# Designing an antibody against the actinorhodin acyl carrier protein

The target is the acyl carrier protein of the actinorhodin minimal polyketide synthase from Streptomyces, a small helical protein that carries the growing polyketide chain as it is built.

Target sequence: MSALTVDDLKKLLAETAGEDDSVDLAGELDTPFVDLGYDSLALLETAAVLQQRYGIALTDETVGRLGTPRELLDEVNTTPATA

The site runs from A14 to L43. It is rich in acid, with E15, E19, D20, D21, E28, D30, D35 and D39 all in the neighborhood, but it also offers greasy surface at F33, V34, L36, L41 and L43. A binder here has to deal with both.

The starting binder is an antibody Fv, with a heavy chain (HC) and a light chain (LC). Residues are numbered sequentially along each chain, not by an antibody scheme.

Starting design: VH: QVQLQQSDAELVKPGASVKISCKASGYTSRRDYMHWAKQKPEQGLEWIGYIFMYSGIIKYNEKFKGKATLTADKSSSTAYMQLNSLTSEDSAVYFCKRIPRHHWGQGTTLTVSS VL: DIQMTQSPASLSVSVGETVTITCRASENIGKYLAWYQQKQGKSPQLLVYAVSKLGDGVPSRFSGSGSGTQYSLKINSLQSEDFGSYYCQHSNWEGSTFGGGTRLEIK

The two are predicted to dock like this:
Amino acid sequence: MSALTVDDLKKLLAETAGEDDSVDLAGELDTPFVDLGYDSLALLETAAVLQQRYGIALTDETVGRLGTPRELLDEVNTTPATA
Amino acid sequence: QVQLQQSDAELVKPGASVKISCKASGYTSRRDYMHWAKQKPEQGLEWIGYIFMYSGIIKYNEKFKGKATLTADKSSSTAYMQLNSLTSEDSAVYFCKRIPRHHWGQGTTLTVSS
Amino acid sequence: DIQMTQSPASLSVSVGETVTITCRASENIGKYLAWYQQKQGKSPQLLVYAVSKLGDGVPSRFSGSGSGTQYSLKINSLQSEDFGSYYCQHSNWEGSTFGGGTRLEIK
């Protein structure tokens, strides 16, 4: 299974939190989500889409400790799909 | 261009209330943490609180609970701060500031004349 | 509540010198730190966010660093336009705190 890319994550965040042209996710991989306008609800919704669409199950505990887009991408790309 | 436009300077009497506005323009965003800060003349910045424009969640500096009330009108992208029971200690410049991108408003000068 | 201790409170230096301003947090604040410059009579302006990322248009002579509880803003080869006040700010979902500020004066 191919690794999820920055562009894949950008699309997922846009689906769950809406488009925001003022944020360049590729240049902000190490910036805290709160500093990009994302809250914990947006991250939990993104995790639900990851499970539903790709079979990648992130626990609420894991999602709660992911502070930056890079941390989320790394976690997703090291988590085995279950479907 | 992104702009945070604050309401005009205010000259008020002790005991009054004032409502300062901060209107965001130049972008389409629903996910702003709108912060407010106080700066007395020749002094530093003091954080008052924020309102998350998307959800309406508010956090206050404990020092300003009861003094400041934060609200927002999402349809006009405007945040408000009401200051109550004004005294000369409330004379300051008040700034709004957004996260993300850390844009600052131009400041609103409040003068409480005794 | 997180306390931010900024030092020095003021500093007088010559053009061309290197300046370091520090902020110490009362607990680990990770990457939730920004630096601002404020000219007299003006709004603050972003210099650095997320500890080390330069804001748009900020000269590369500015740099931020730190982790845990210790953070620094460094100005290499100071220019005359760099005088003014500097502030750190911690911010996360729970709230925010500014440092006490540093007034930078040119000799």
């Amino acid at each position: 299974m191919s690794a999820l890319t920055v562009d894949d994550l950008k699309k997922l965040l846009a689906e769950t939190a809406g488009e925001d042209d003022s944020v360049d996710l590729a240049g902000e991989l190490d910036t805290p989500f709160v500093d990009l306008g994302y809250d914990s609800l947006a991250l939990l919704e993104t995790a639900a889409v990851l499970q539903q669409r790709y079979g990648i199950a992130l626990t609420d505990e894991t999602v709660g400790r992911l502070g930056t887009p890079r941390e989320l991408l790394d976690e997703v790309n090291t988590t085995p799909a279950t479907a | 261009q992104v702009q945070l436009q604050q309401s005009d300077a205010e000259l008020v009497k002790p005991g009054a209330s004032v409502k300062i506005s901060c209107k965001a323009s130049g972008y389409t965003s629903r996910r702003d943490y709108m912060h407010w800060a106080k700066q007395k003349p020749e002094q530093g910045l003091e954080w008052i609180g924020y309102i998350f424009m998307y959800s309406g969640i508010i956090k206050y500096n404990e020092k300003f609970k009861g003094k400041a009330t934060l609200t927002a009108d999402k349809s006009s992208s405007t945040a408000y701060m009401q200051l109550n029971s004004l005294t000369s200690e409330d004379s300051a410049v008040y700034f709004c500031k957004r996260i993300p991108r850390h844009h600052w408003g131009q400041g609103t000068t409040l003068t409480v004349s005794s | 509540d997180i306390q931010m201790t900024q030092s020095p409170a003021s500093l007088s230096v010559s053009v061309g010198e290197t300046v370091t301003i520090t902020c110490r947090a009362s607990e680990n604040i990770g990457k939730y730190l920004a630096w601002y410059q404020q000219k007299q009579g003006k709004s603050p302006q972003l210099l650095v966010y997320a500890v080390s990322k330069l804001g748009d248009g900020v000269p590369s002579r500015f740099s931020g660093s730190g982790s845990g509880t210790q953070y620094s803003l460094k100005i290499n080869s100071l220019q005359s336009e760099d005088f003014g006040s500097y502030y750190c700010q911690h911010s996360n979902w729970e709230g925010s705190t500014f440092g006490g500020g540093t007034r930078l004066e040119i000799k």

Each design below changes the reference, meaning the best design so far. Nobody has measured binding here: both the structures and the outcomes come from a prediction model.

## HC S29A, I99F and P100Y

S29 sits in CDR-H1 and packs against the target's D20. I99 and P100 are in CDR-H3, where I99 rests on D35 and P100 on L36 and G37. The mutations remove a hydroxyl at 29 and add aromatic bulk at 99 and 100.

Predicted affinity drops sharply, and the reference stays. The model gives no reliable placement for any of the three new residues. Two large rings may be too much for a tip that fitted closely, but the mutations came together and can't be separated.

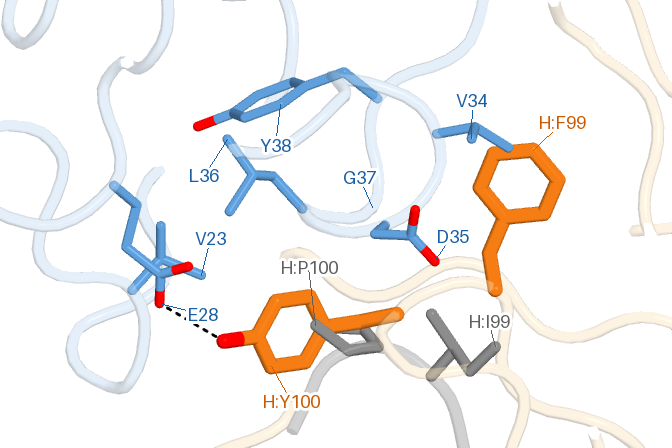
HC P100Y and I99F beside target residues V34, D35, L36 and G37, with the old side chains in gray, the new ones in orange and the target in blue. These views use one predicted model apiece and draw its polar contacts as dashes; the description keeps to bonds found in a majority of the models.

## HC R101F

R101, also in CDR-H3, forms a salt bridge with the target's E28. Phenylalanine replaces that positive charge with a neutral ring.

This design is predicted to bind more weakly, so the reference is unchanged. F101 packs on S22 instead, and the salt bridge is gone. With only one mutation, the comparison is clean: the likely reason is that an uncharged ring cannot pair with E28.

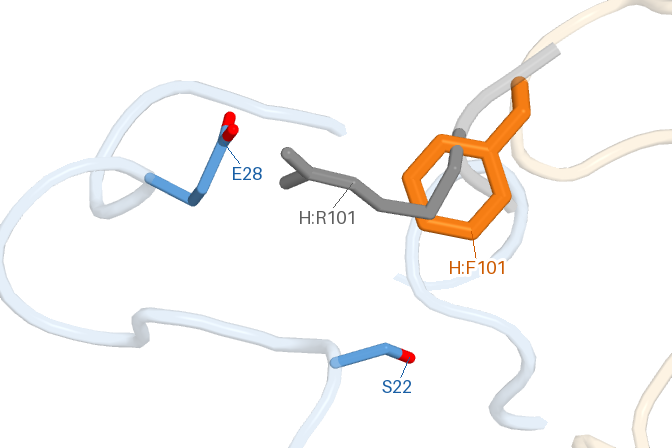
HC R101F near target residues S22 and E28.

## HC S29Y and R31F, LC Y32F

HC R31 in CDR-H1 is busy: it packs on A17 and G37, hydrogen-bonds to the backbone of G37 and forms a salt bridge with D39. S29 touches D20, while LC Y32, in CDR-L1, packs on P32 and V34. Here S29 gains a ring, R31 loses its charge and Y32 loses its hydroxyl.

The design comes out behind in the prediction, and the reference holds. None of the three new side chains is placed with confidence. Losing the arginine's charge beside so much acid is a plausible cause, though the other two mutations may contribute.

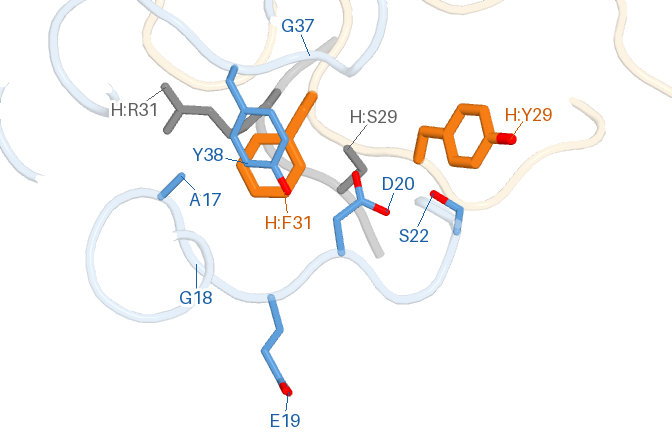
HC R31F and S29Y near target residues A17, D20, G37 and Y38.

## HC F52Y

F52 in CDR-H2 packs on the target's D39. Tyrosine keeps the ring and adds a hydroxyl.

Predicted affinity increases, and this design becomes the new reference. Y52 still packs on D39, now also touches G37, and its side chain hydrogen-bonds to the G37 backbone. R31 shifts as well, giving up its bonds to D39 and the G37 backbone for contact with D20 and the backbone of G18. Since this is a single mutation, the gain belongs to it, and the added hydroxyl probably explains it.

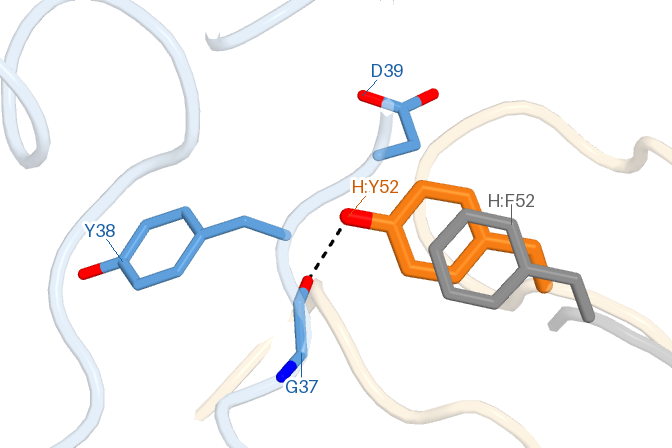
HC F52Y near target residues G37, Y38 and D39.

## HC S29L

In the new reference, S29 both packs on D20 and hydrogen-bonds to it. Leucine is larger and has no polar group to offer.

It is a poorer predicted binder than the reference, which carries on. L29 makes no lasting contact with the target, and R31 loses its packing on Y38, although LC W93 picks up S40. A greasy side chain cannot replace the serine's hydrogen bond to an acid, which may be the reason.

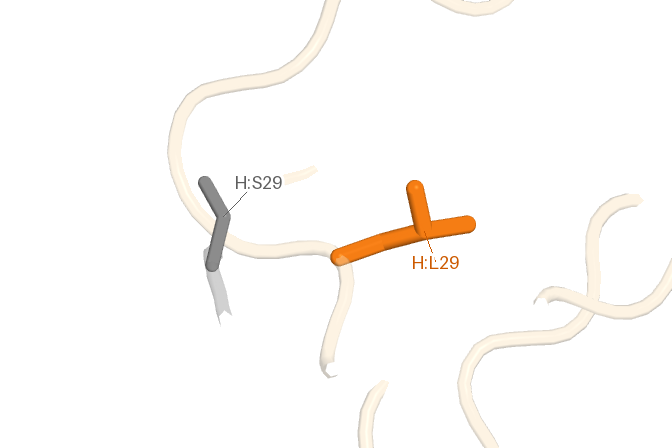
HC S29L, with the old binder laid onto the new pose; no target residue is close enough to be drawn.

## LC K31N, G55A and S91F

K31 in CDR-L1 packs on the target's P32. G55 in CDR-L2 has no steady contact, and S91 in CDR-L3 only grazes V34. The mutations shorten a lysine, add a methyl group and put a large ring in the center of the light-chain surface.

This design comes out ahead in the prediction and becomes the reference. N31 keeps P32 and adds a hydrogen bond to the D30 backbone, F91 packs on V34 and D35, and A55 still touches nothing steadily. Greater greasy contact with V34 is a reasonable explanation, but the three mutations share the credit.

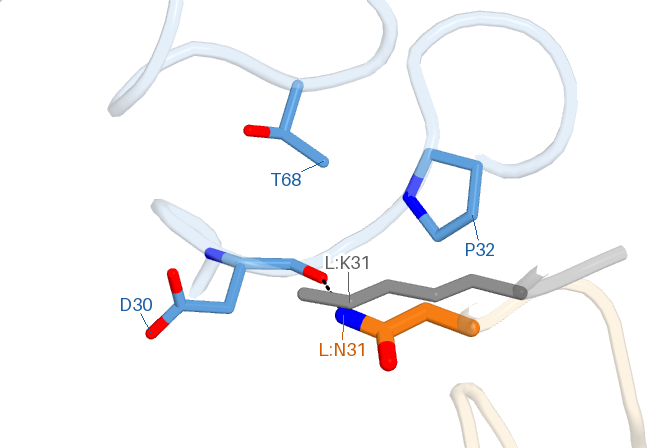
LC K31N near target residues D30, P32 and T68.

## HC S29M, LC Y49M and K53R

LC Y49, a framework residue, hydrogen-bonds to E28 and packs on E28 and T31. K53 in CDR-L2 bonds to the G27 backbone, and HC S29 now only brushes D20. Methionine goes in at 29 and 49, and arginine at 53.

The prediction puts this design behind the reference, which remains in place. R53 keeps the G27 bond and adds a salt bridge with E28, yet that doesn't rescue the design. M49 makes only fleeting contact, and LC A50 loses T31. Methionine lacks tyrosine's hydroxyl and ring, so position 49 is a likely source of the loss, but not a proven one.

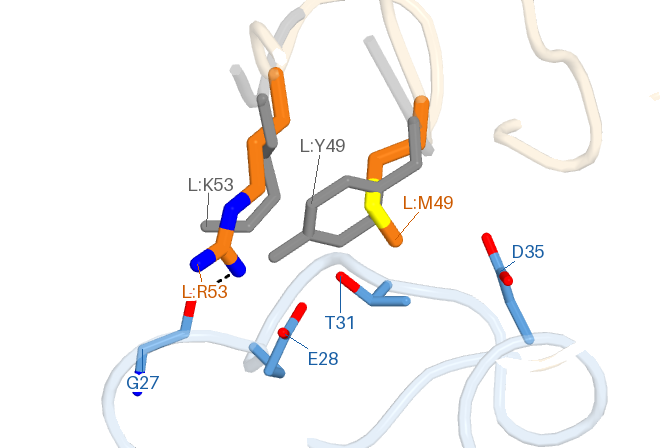
LC Y49M and K53R near target residues G27, E28, T31 and D35.

## HC Y33V, Y52S and P100Y

Y33 in CDR-H1 packs on V34 and G37 and bonds to the Y38 backbone. Y52 packs on D39 and bonds to the G37 backbone, while P100 packs on L36 and G37. Two tyrosines shrink and the proline becomes a tyrosine.

The design is predicted to bind more weakly, and the reference stands. V33 hardly reaches G37. S52 swaps its backbone bond for one to D39, and Y100 trades G37 for V23. S55 and I57 gain contacts with D39, but I99 loses D35. Replacing two aromatic residues with small ones probably gives up useful surface, though no single mutation can be blamed.

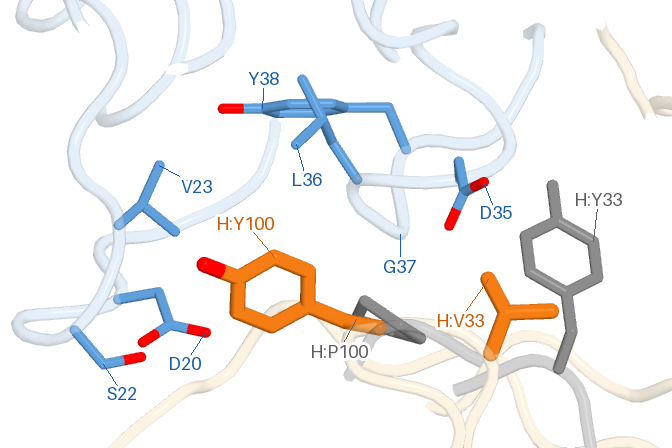
HC P100Y and Y33V near target residues V23, V34, L36, G37 and Y38.

## HC H102R, LC W93H

H102 in CDR-H3 hydrogen-bonds to the target's D35. W93 in CDR-L3 covers V34, D39, S40 and L43 and bonds to the Y38 backbone. One mutation adds a firm positive charge; the other exchanges a big ring for a smaller, more polar one.

Predicted affinity decreases, so the reference is kept. R102 does form a salt bridge with D35, but H93 retains only a light touch on V34, and LC F91 loses D35. The shrunken contact at 93 looks like the costlier change, an inference the pairing leaves open.

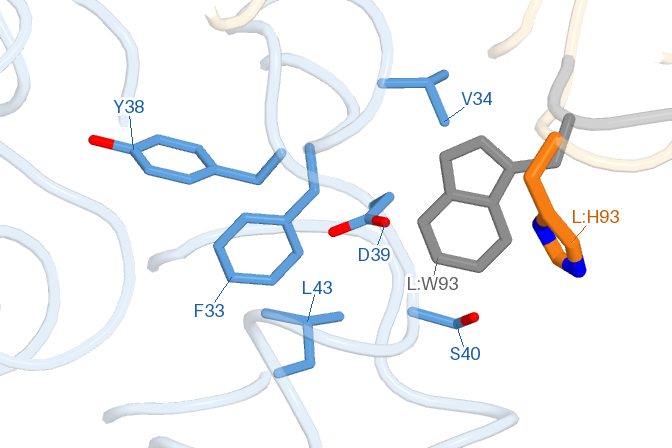
LC W93H near target residues V34, Y38, D39, S40 and L43.

## HC S29I, LC Y49K and N92I

S29 grazes D20, Y49 bonds to E28 and packs on E28 and T31, and N92 in CDR-L3 lightly touches V34. The mutations bring in two isoleucines and, at 49, a lysine.

This is a poorer predicted binder, and the reference doesn't change. K49 forms a salt bridge with E28 but loses the packing, I29 finds no steady partner, and I92 touches V34 no more than asparagine did. Charge alone may not make up for the lost aromatic ring at 49, though the other mutations cloud the picture.

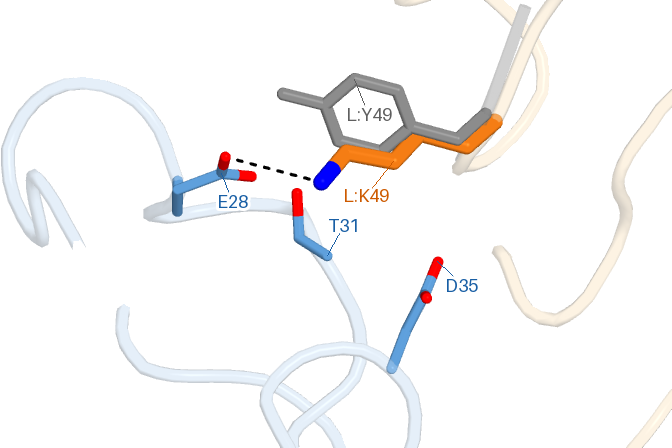
LC Y49K near target residues E28, T31 and D35.

## HC R30K

R30, in CDR-H1, has no steady contact with the target. Lysine keeps its positive charge.

The prediction shows essentially no difference, and the reference is retained. K30 has no steady contact either, though neighboring R31 loses its packing on G37. Swapping one positive residue for another where neither holds on to anything would be expected to matter little.

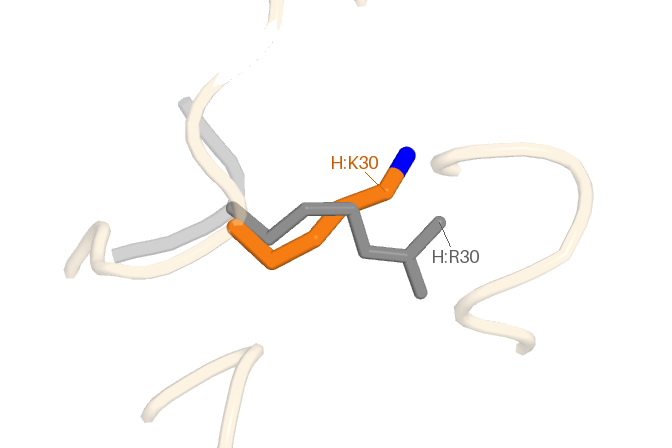
HC R30K; no target residue is close enough to be drawn.

## HC Y33N, LC Y49P

Y33 packs on V34 and G37 and bonds to the Y38 backbone; Y49 holds E28 and T31. Asparagine is small and polar, and proline is small and rigid.

Predicted affinity falls by a wide margin, leaving the reference as it was. Neither new residue can be placed reliably. Both mutations remove a tyrosine that touches the target, which may explain the size of the drop without showing which matters more.

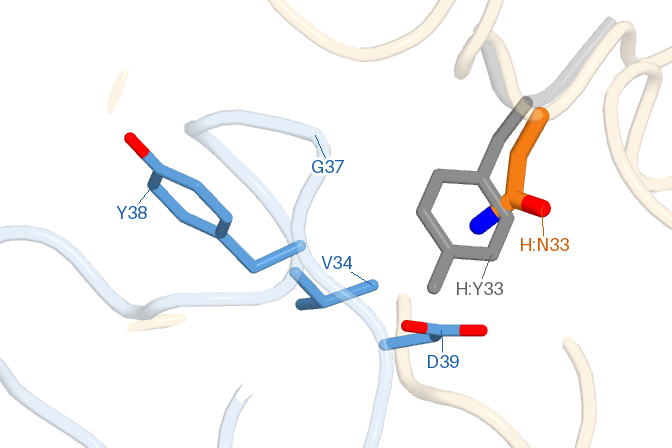
HC Y33N, laid onto the earlier design's pose, near target residues V34, G37, Y38 and D39.

## HC S29A and Y52V, LC Y32F

S29 brushes D20, Y52 packs on D39 and bonds to the G37 backbone, and LC Y32 packs on P32 and V34. All three mutations remove a hydroxyl.

The design ranks behind the reference, which is carried forward. F32 keeps both of its neighbors and V52 keeps D39, but the bond from 52 to the G37 backbone disappears. R31 rearranges and P100 loses G37. Valine's side chain cannot hydrogen-bond, so position 52 is a likely culprit, with the others not ruled out.

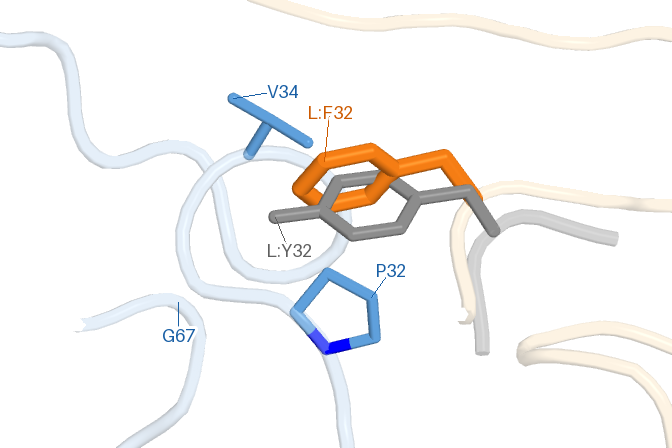
LC Y32F near target residues P32, V34 and G67.

## LC F91V and N92E

F91 packs on V34 and D35, and N92 beside it lightly touches V34. Valine is much smaller than phenylalanine, and glutamate brings a negative charge.

The prediction favors the reference, which stays. V91 and E92 each make only slight contact with V34, and HC R31 loses G37, while H102 gains packing on D35. The smaller side chain at 91 probably gives up greasy contact, but an extra negative charge near an acidic surface could also hurt.

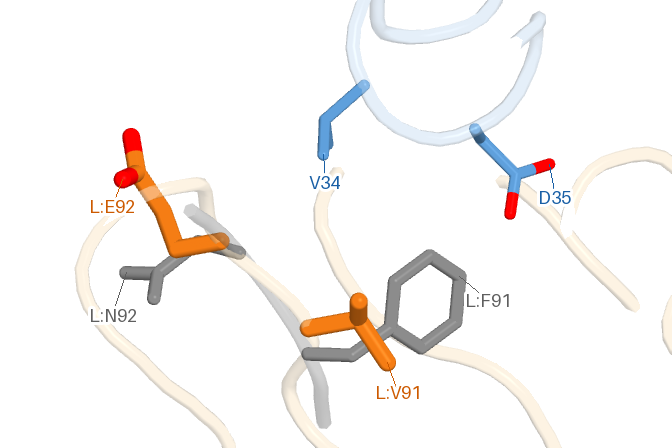
LC F91V and N92E near target residues V34 and D35.

## HC Y33S, LC F91L

Y33 packs on V34 and G37 and bonds to the Y38 backbone, while F91 packs on V34 and D35. Serine removes the ring at 33, and leucine keeps a greasy but smaller side chain at 91.

This design is predicted to bind more tightly, and it becomes the reference. S33 has no steady contact and L91 keeps only V34. Elsewhere, HC Y27 now packs on D21 and bonds to its backbone, and R31 bonds to Y38, while Y52 loses the G37 backbone. The new contacts may offset the lost ones, but they don't fully explain the gain, nor do they divide it between the mutations.

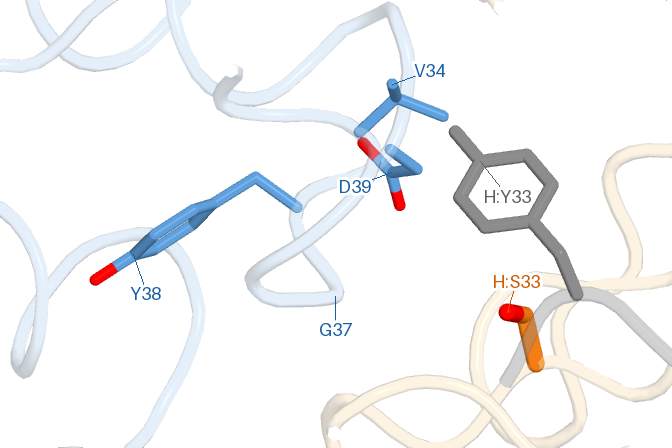
HC Y33S near target residues V34, G37, Y38 and D39.

## The final design

That last design is the best overall, and it is predicted to bind far more tightly than the start. It carries HC Y33S and F52Y with LC K31N, G55A and S91L.

Final design: VH: QVQLQQSDAELVKPGASVKISCKASGYTSRRDSMHWAKQKPEQGLEWIGYIYMYSGIIKYNEKFKGKATLTADKSSSTAYMQLNSLTSEDSAVYFCKRIPRHHWGQGTTLTVSS VL: DIQMTQSPASLSVSVGETVTITCRASENIGNYLAWYQQKQGKSPQLLVYAVSKLADGVPSRFSGSGSGTQYSLKINSLQSEDFGSYYCQHLNWEGSTFGGGTRLEIK

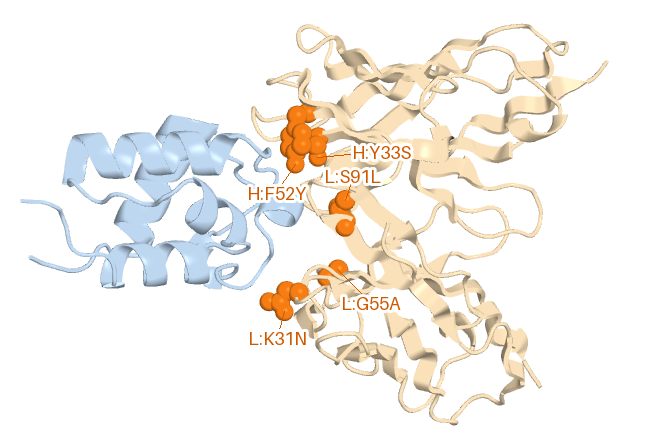
The whole final complex, with the target in pale blue, the binder in pale orange and the side chains that differ from the start as orange spheres.

## What this target wants from a binder

The predictions favor positive charge where the target is acidic. HC R101 pairs with E28, and losing it alone costs predicted affinity. HC R98 pairs with D20 in the final model, and R31 spans A17, D20, G37 and Y38; R98 was never varied, and R31 only in company. Extra charge is no cure-all, since new salt bridges at LC 49, LC 53 and HC 102 all appear in designs that rank lower.

HC 52 favors an aromatic ring with a hydroxyl: tyrosine beats phenylalanine on its own, and serine and valine both sit in weaker designs. HC 29 favors a small polar residue. Leucine alone is worse there, and alanine, tyrosine, methionine and isoleucine never appear in an improved design.

On the light chain, Y49 and W93 are best left aromatic, as far as grouped mutations can show. Position 91 suits a greasy side chain against V34, with leucine or phenylalanine in the improved designs and valine in a weaker one. Asparagine at 31 reaches the D30 backbone.

HC 33 resists a simple rule: serine appears in the best design, valine and asparagine in weaker ones, always with other mutations. At the tip of CDR-H3, the predictions advise against tyrosine in place of P100, which ranks lower both times, though never alone. Also worth avoiding is more negative charge: HC D32 already lies close to the target's D20, and it remains untested.